# An antibody against a Rhodococcus BON domain-containing protein

The surface I want to take you across belongs to a BON domain-containing protein from Rhodococcus. Our binder, an antibody Fv, covered a patch of helix, strand and loop where hydrophobic side chains lay beside acidic ones.

The target sequence: MEFESRLPQYVVAHIRRVFAEDPRTSELGVRVSIRGETVHLSGEVSTQHRKHELESIVAEIYPDVQVHNDIHVVSSAEPQPECEDLT

The starting antibody: VH: EVQLVESGAEVKKPGASVKVSCKASGYTFTKYHMHWVRQAPGQRLEWMGWILPQIGLTKYSQKFQDRVTITRDTSASTAYMELSSLRSEDTAIYYCARLVSLGRYSSGGYGSSYLDYWGQGTLVTVSS VL: QSALTQPASVSGSPGQSITISCTGTSSDIGNNNRISWFQQHPGKAPKLMLYDVSKRPSGVSSRFSGSKSGNTASLTISGLQAEDEADYYCSSHGGFGDVVFGGGTKLTVL

Co-folded model of the target and the binder:
């Protein structure tokens, strides 16, 4: 239905396509969801720079949308605590 | 200086298509969304859609989405709006307009969005 | 998301102040500050007069001011001049870039 093309799923699909096609953001494991006019990003990336790049790409597409960036950075600079061996 | 120069007036028959161009100069064409807005004689401004030229992504008004196609040629700094299956009620002036958007603090200000520069308008007349 | 409501016409004499209203929903106006005003003379493209409710672009006279209360945005023109005679449109920008325009107001300077 033409009316349904404005649903949040359509916006998520566009963002996912851009993430998959942009050289800056071809990382796996980043998830996108939308609630109202807020885009939620989650998942894991290797650097803080990459986390900011994903947020910036959303803002380039939809400059007026709110972005809630819950992506976790797993950096080589982080120490390896003993409790991580539980995984 | 920023300029948006549109193609010349067109006369079309019902059922035809029209493609209006909007050539941008004086700024980085790919960094700003381009909107298309039309105005029938004596009527209000009517939003048709936008394109982000960097990636070619579009969003269309529900009213026009089955008949409008917005495209661009980045090497020519030009946006295009094509309207198909023309009817007499499609007689209007068609404008392109540049969106300025100042997002979060990375742009050095509060968020804002507005259409600052407009093309001169293209009259499309649909008549038998 | 319906159209924004403006009066069809307003009039004033040179030197007076006039106000044009623009009423919409809470999502279009009340909770949204991405509100612009455009001036359009006959045969010309719209010209941006105000954005973000009340901000003036460079080159726009300080006689033009804007405000918002509840679901109504307002354009005020002080020190009315003959060249202010034009059509005036408000607009609201949604979070995903959709634009909603008002129906327009014809300003007559008598």
């Amino acid at each position: 239905m033409e009316f349904e093309s404005r649903l949040p799923q359509y916006v998520v699909a566009h963002i996912r396509r851009v993430f998959a096609e942009d050289p800056r953001t071809s990382e796996l494991g980043v998830r996108v969801s939308i609630r109202g006019e807020t885009v939620h990003l989650s998942g894991e990336v290797s650097t803080q720079h990459r986390k900011h790049e994903l947020e910036s790409i959303v803002a380039e597409i939809y400059p007026d949308v709110q972005v809630h960036n819950d992506i976790h950075v797993v950096s080589s600079a982080e120490p390896q605590p003993e409790c991580e061996d539980l995984t | 200086e920023v300029q948006l120069v549109e193609s010349g007036a067109e006369v079309k028959k019902p059922g035809a298509s029209v493609k209006v161009s909007c050539k941008a100069s004086g700024y980085t064409f790919t960094k700003y969304h381009m909107h298309w807005v039309r105005q029938a004689p004596g009527q209000r401004l009517e939003w048709m859609g936008w394109i982000l030229p960097q990636i070619g992504l579009t969003k269309y008004s529900q009213k026009f989405q089955d008949r409008v196609t917005i495209t661009r040629d980045t090497s020519a700094s030009t946006a295009y709006m094509e309207l198909s299956s023309l009817r007499s009620e499609d007689t209007a002036i068609y404008y392109c307009a540049r969106l300025v958007s100042l997002g979060r603090y990375s742009s050095g200000g509060y968020g804002s969005s507005y259409l600052d520069y407009w093309g001169q308008g293209t009259l499309v007349t649909v008549s038998s | 998301q319906s159209a924004l409501t403006q009066p069809a016409s307003v009039s004033g004499s040179p030197g007076q102040s006039i106000t044009i209203s623009c009423t919409g929903t809470s999502s279009d106006i009340g909770n949204n500050n991405r509100i612009s005003w455009f001036q359009q003379h006959p045969g010309k493209a719209p010209k941006l007069m105000l954005y973000d409710v009340s901000k003036r672009p460079s080159g726009v006279s300080s006689r033009f001011s804007g405000s918002k209360s509840g679901n109504t945005a307002s354009l005020t023109i002080s020190g009315l001049q003959a060249e202010d005679e034009a059509d005036y449109y408000c607009s609201s920008h949604g979070g995903f870039g959709d634009v909603v325009f008002g129906g327009g107001t014809k300003l007559t300077v008598l």

All structures and changes in binding were computed, and no measurement confirmed them. Numbering runs sequentially along each chain. I'll label antibody residues heavy-chain or light-chain, so unlabelled residues are the target's. Each variant was built on the best design so far, the reference, and compared with it.

## Around the target loop from Y62 to V65

We began with light-chain R34→H, and the modelled interface deteriorated sharply. The arginine, in CDR-L1, had formed salt bridges with E37 and D64; with histidine, the antibody could not be placed reliably. Histidine is shorter and mostly uncharged, so it probably could not serve those carboxylates.

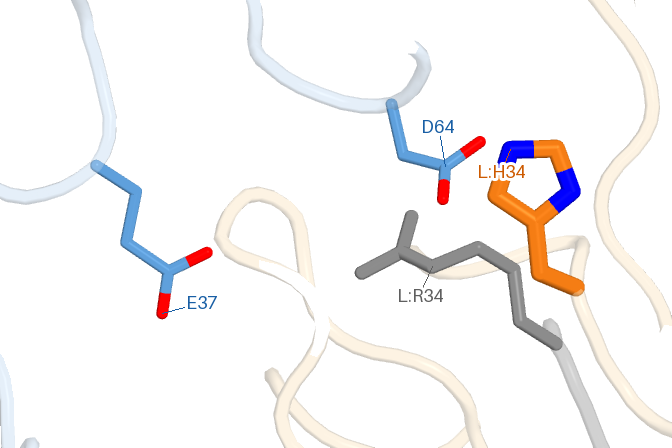
Light-chain R34→H near E37 and D64, with the old side chain gray, the new one orange and target residues blue. Only one of the repeated predictions is pictured each time, with dashes for its possible hydrogen bonds; the description keeps to bonds found in a majority of the models.

With light-chain G95→T, the modelled interface improved. This CDR-L3 glycine had used its backbone to hydrogen-bond with E37 and the backbone of V65. Threonine also bonded to E37 and rested against both residues, its hydroxyl and methyl plausibly suiting a half-polar, half-greasy spot. This variant became the reference.

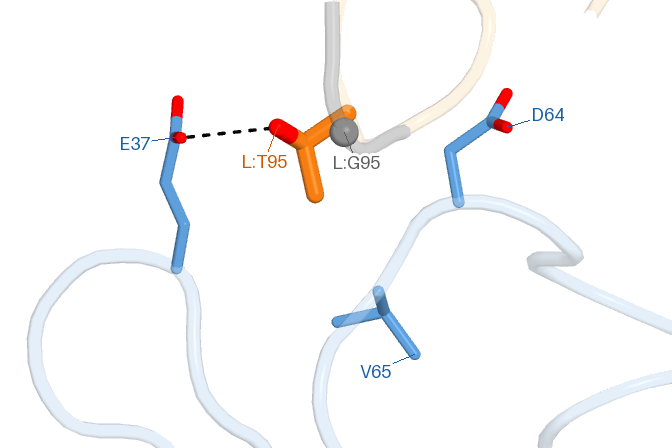
Light-chain G95→T with target E37, D64 and V65.

Heavy-chain H33→Q brought a severe deterioration in the modelled interface. In CDR-H1, the histidine had hydrogen-bonded to the backbone of I61 and leaned on P63. The variant gave no trustworthy arrangement. Glutamine can donate a hydrogen bond too, so I suspect the ring's shape mattered.

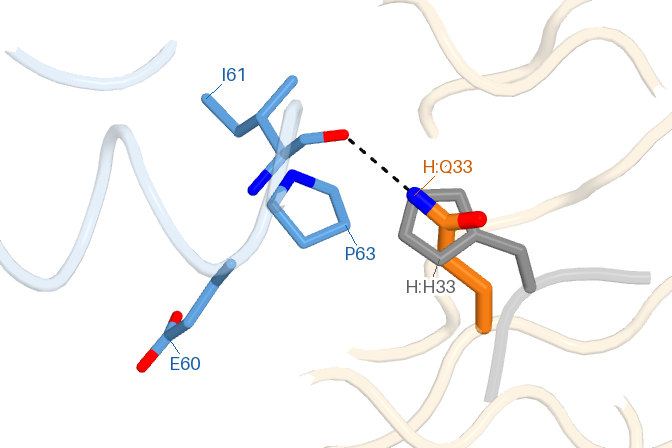
Heavy-chain H33→Q beside target E60, I61 and P63.

After light-chain F96→K, the modelled interface deteriorated steeply. The phenylalanine of CDR-L3 had nestled among V11, I34, Y62 and V65, while the lysine variant's position remained uncertain. A flexible, charged chain was presumably a poor substitute for a broad hydrophobic ring.

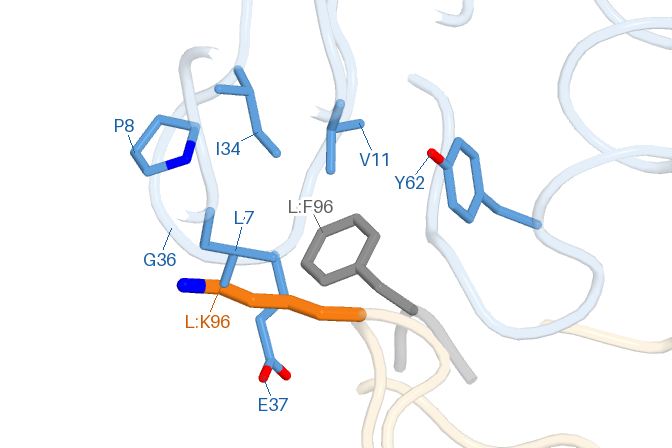
Light-chain F96→K, laid onto the reference pose, near target V11, I34, E37 and Y62.

## CDR-H2 and the target's helices

Next came a pair, heavy-chain L57→H/G103→S, and the modelled interface improved. In CDR-H2, the leucine had touched H14 and I61; the histidine touched H14 and V18. In CDR-H3, the glycine had grazed P63, and serine grazed A59 as well. Heavy-chain H33, L52 and I55 also gained contact with I61, so closer packing there may have helped. This variant could not divide the credit, and both mutations were carried forward.

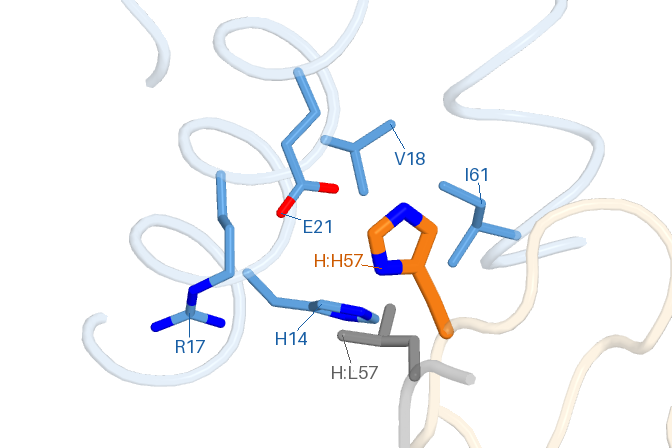
Heavy-chain L57→H with target H14, R17, V18, E21 and I61.

The modelled interface improved with heavy-chain I55→Y. Where isoleucine had met I61, the longer tyrosine lay along D22, P23 and R24, a loop whose proline and polar side chains plausibly suited an aromatic ring with a hydroxyl. Its neighbours adjusted: heavy-chain W50 traded Y62 for H14 and I61, and heavy-chain H57 left H14 and reached E21. The tyrosine joined the reference.

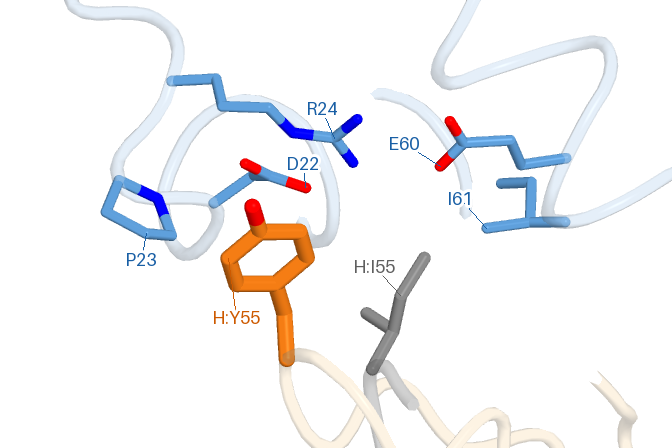
Heavy-chain I55→Y with target D22, P23, R24, E60 and I61.

Heavy-chain H57→R made the modelled interface deteriorate drastically. By now the histidine sat against V18, E21, D22 and I61, hydrogen-bonding to D22. You might expect arginine to welcome those acids, but no dependable complex emerged. Perhaps the site needed something more compact.

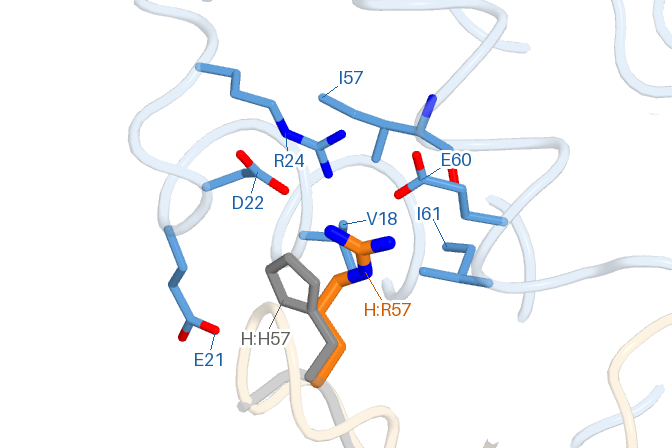
Heavy-chain H57→R, laid onto the reference pose, near target V18, E21, D22 and I61.

For heavy-chain W50→L, the result was a deterioration of the modelled interface. Tryptophan had spanned H14 and I61, whereas leucine held no lasting contact with the target. It was still hydrophobic, but apparently too small to bridge the gap.

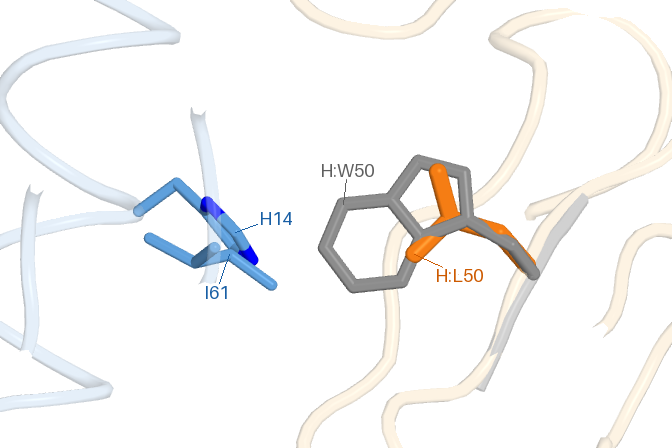
Heavy-chain W50→L with target H14 and I61.

## The target's amino terminus and the heavy-chain loops

Light-chain S27→G left the modelled interface essentially unchanged. This CDR-L1 serine had only brushed R6, and glycine made no persistent contact, so there was probably little to lose. The reference kept serine.

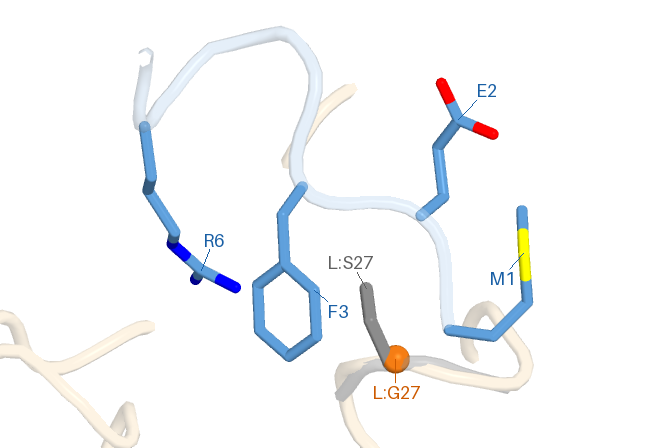
Light-chain S27→G near target M1, E2, F3 and R6.

With heavy-chain S113→A, the modelled interface deteriorated. Removing this CDR-H3 hydroxyl reduced a hydrogen bond with D64 to a faint touch. Heavy-chain R104 also lost V65 and Q66, and heavy-chain Y105 lost its packing against E55. New light-chain contacts with F3 and D64 did not compensate. The hydrogen bond may have helped hold the whole loop in place.

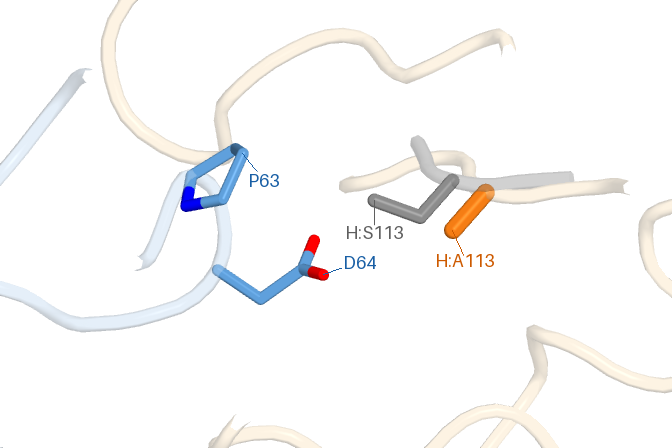
Heavy-chain S113→A beside target P63 and D64.

The modelled interface deteriorated under heavy-chain H57→Y. Tyrosine kept V18, I61 and the hydrogen bond to D22, but gave up packing against E21 and D22. Heavy-chain Y55 left D22 and P23 and bonded to E60, while heavy-chain W50 exchanged H14 for Y62. The larger ring seemed to unsettle its neighbours, so the hydrogen bond alone was not enough.

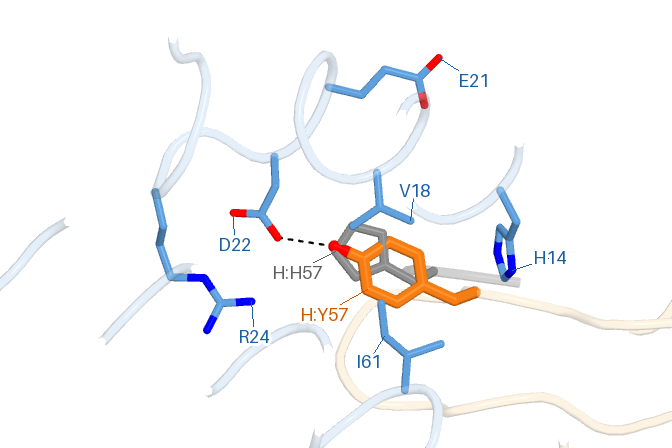
Heavy-chain H57→Y among target H14, V18, E21, D22, R24 and I61.

Heavy-chain H57→L/S101→P produced a deterioration in the modelled interface. Leucine lay against H14, R17, V18 and I61, with no bond to D22, while the CDR-H3 proline touched P63 just as serine had. The antibody shifted, and heavy-chain W50 lost H14 and I61. From this pair alone, we could not assign the loss to either mutation.

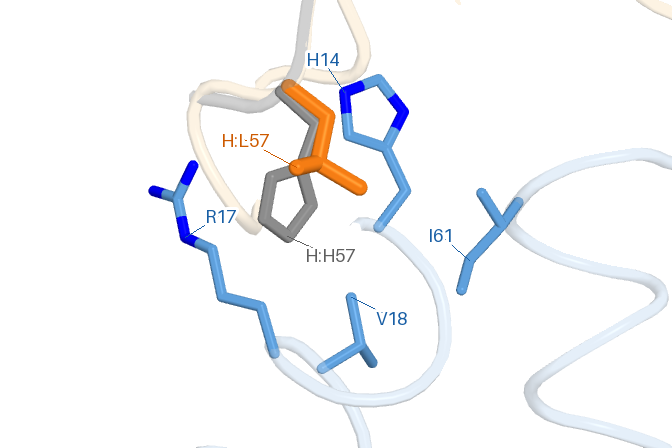
Heavy-chain H57→L near target H14, R17, V18 and I61, with the old binder laid onto the new pose.

When heavy-chain Y105→M went in, the modelled interface held about level. This CDR-H3 tyrosine had covered E55, A59 and V67 and hydrogen-bonded to E55. Methionine lost the bond but covered the same residues and added Q66, suggesting that packing could stand in for the hydroxyl. Tyrosine stayed in the reference.

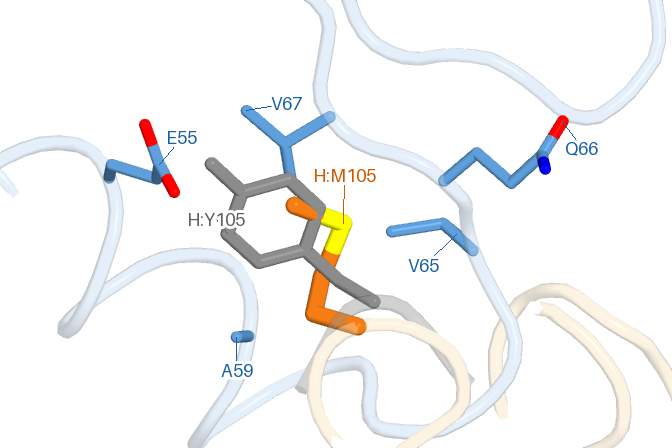
Heavy-chain Y105→M with target E55, A59, V65, Q66 and V67.

## The surface flanking I61 and Y62

Heavy-chain H33→N caused the modelled interface to deteriorate greatly. Histidine had held the backbone of I61 while pressing against I61 and P63; asparagine kept no stable contact, and heavy-chain R104 lost V65. As with glutamine, an amide seemed unable to replace the ring.

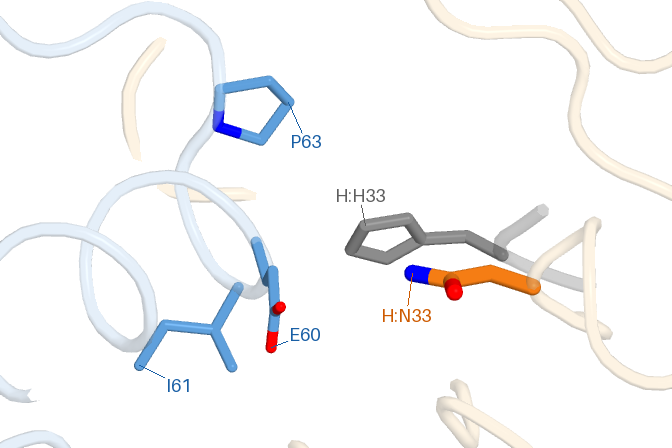
Heavy-chain H33→N beside target E60, I61 and P63.

With heavy-chain H57→L on its own, the modelled interface deteriorated. Leucine met H14, V18 and I61 but lost E21 and D22. The antibody shifted, heavy-chain W50 gave up H14 and I61 for Y62, and heavy-chain L52 left E60, although heavy-chain Y55 picked up a hydrogen bond to D22. So leucine sufficed for a loss without the proline, and histidine earned its place in this reference, probably by being both compact and polar.

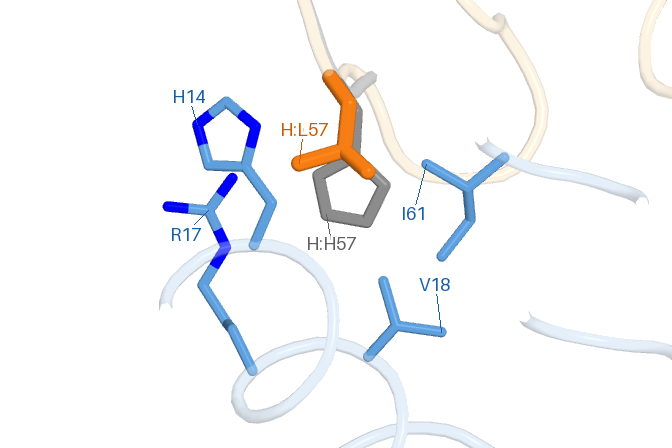
Heavy-chain H57→L near target H14, R17, V18 and I61, with the old binder laid onto the new pose.

A large deterioration of the modelled interface followed light-chain F96→L. Phenylalanine had reached R6, V11, I34, Y62 and V65, and leucine retained only V11 and Y62. Heavy-chain H57 also lost E21, and heavy-chain K59 lost H14. Together with the lysine variant, this suggested that the pocket needed the ring's size and shape as well as its hydrophobicity.

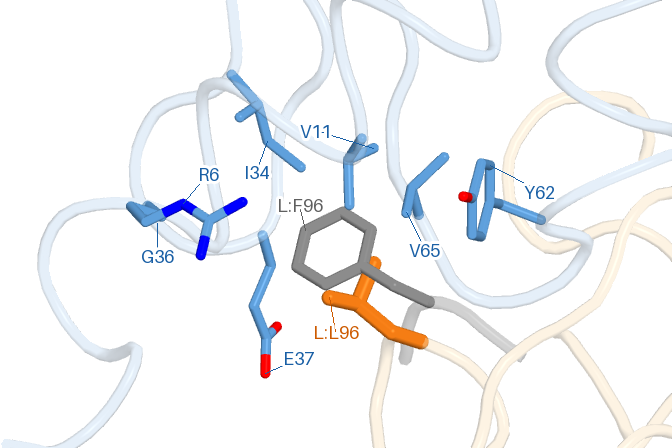
Light-chain F96→L among target R6, V11, I34, Y62 and V65.

Combining heavy-chain K59→Y/light-chain G97→W, we saw the modelled interface deteriorate sharply. The CDR-H2 lysine had hydrogen-bonded to Y62 and the backbone of S5 and lain against H14; the CDR-L3 glycine had just skimmed Y62. No reliable placement was found for the variant. Lost bonds or crowding near Y62 could explain that, but neither mutation was tested alone.

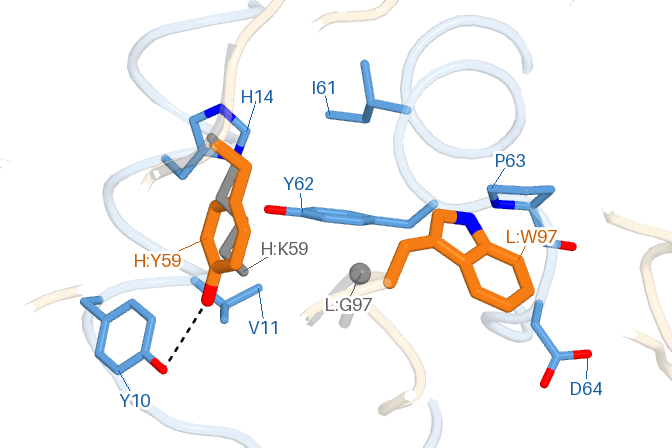
Heavy-chain K59→Y/light-chain G97→W near target V11, H14, I61 and Y62.

Heavy-chain H33→M left the modelled interface badly deteriorated. The histidine's hold on I61 and P63 vanished, and the antibody adopted a different pose, with methionine against R6. Neither the amides nor this hydrophobic chain seemed to supply histidine's combination of flat ring and hydrogen bond.

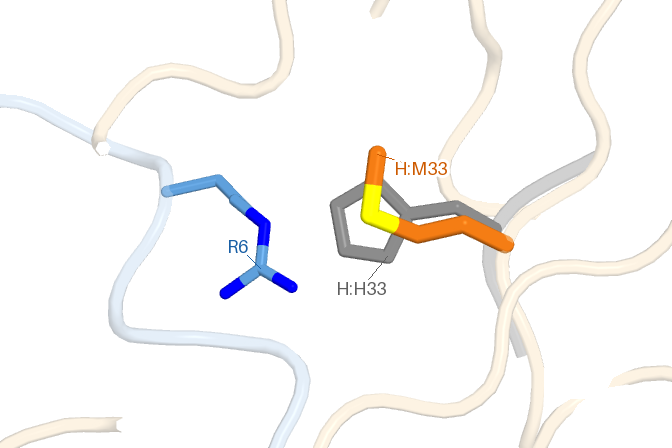
Heavy-chain H33→M with target R6, the old binder laid onto the new pose.

## What the target asked of a binder

The best design carried light-chain G95→T and heavy-chain I55→Y/L57→H/G103→S. Its modelled interface was confidently placed and greatly improved over the start.

Its sequence: VH: EVQLVESGAEVKKPGASVKVSCKASGYTFTKYHMHWVRQAPGQRLEWMGWILPQYGHTKYSQKFQDRVTITRDTSASTAYMELSSLRSEDTAIYYCARLVSLSRYSSGGYGSSYLDYWGQGTLVTVSS VL: QSALTQPASVSGSPGQSITISCTGTSSDIGNNNRISWFQQHPGKAPKLMLYDVSKRPSGVSSRFSGSKSGNTASLTISGLQAEDEADYYCSSHGTFGDVVFGGGTKLTVL

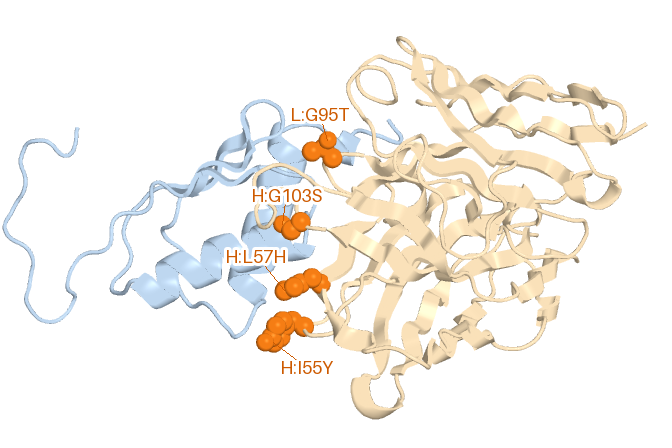
The final complex, with the target pale blue, the binder pale orange and side chains that differ from the start as orange spheres.

So what should you take away? The predictions favored rings fitted to their sites: heavy-chain H33 against I61 and P63, light-chain F96 in the pocket of V11, I34, Y62 and V65, and heavy-chain W50 across H14 and I61. Toward the loop from D22 to R24, they favored tyrosine at heavy-chain 55, with a compact, hydrogen-bonding histidine at heavy-chain 57.

For the acidic patch, they favored a long positive side chain at light-chain 34 and a hydroxyl at heavy-chain 113, both facing D64, plus threonine at light-chain 95 for E37 and V65. Light-chain 27 and heavy-chain 105 tolerated the substitutions tried, while the value of heavy-chain S103 itself remained unresolved.

The predictions argued against trading the rings at heavy-chain 33 and 50 or light-chain 96 for non-aromatic chains, stripping D64 of its partners, or adding bulk at heavy-chain 59 and light-chain 97 together. At heavy-chain 57, they disfavored leucine, tyrosine and especially arginine: near this target's acids, a positive charge was no substitute for fit.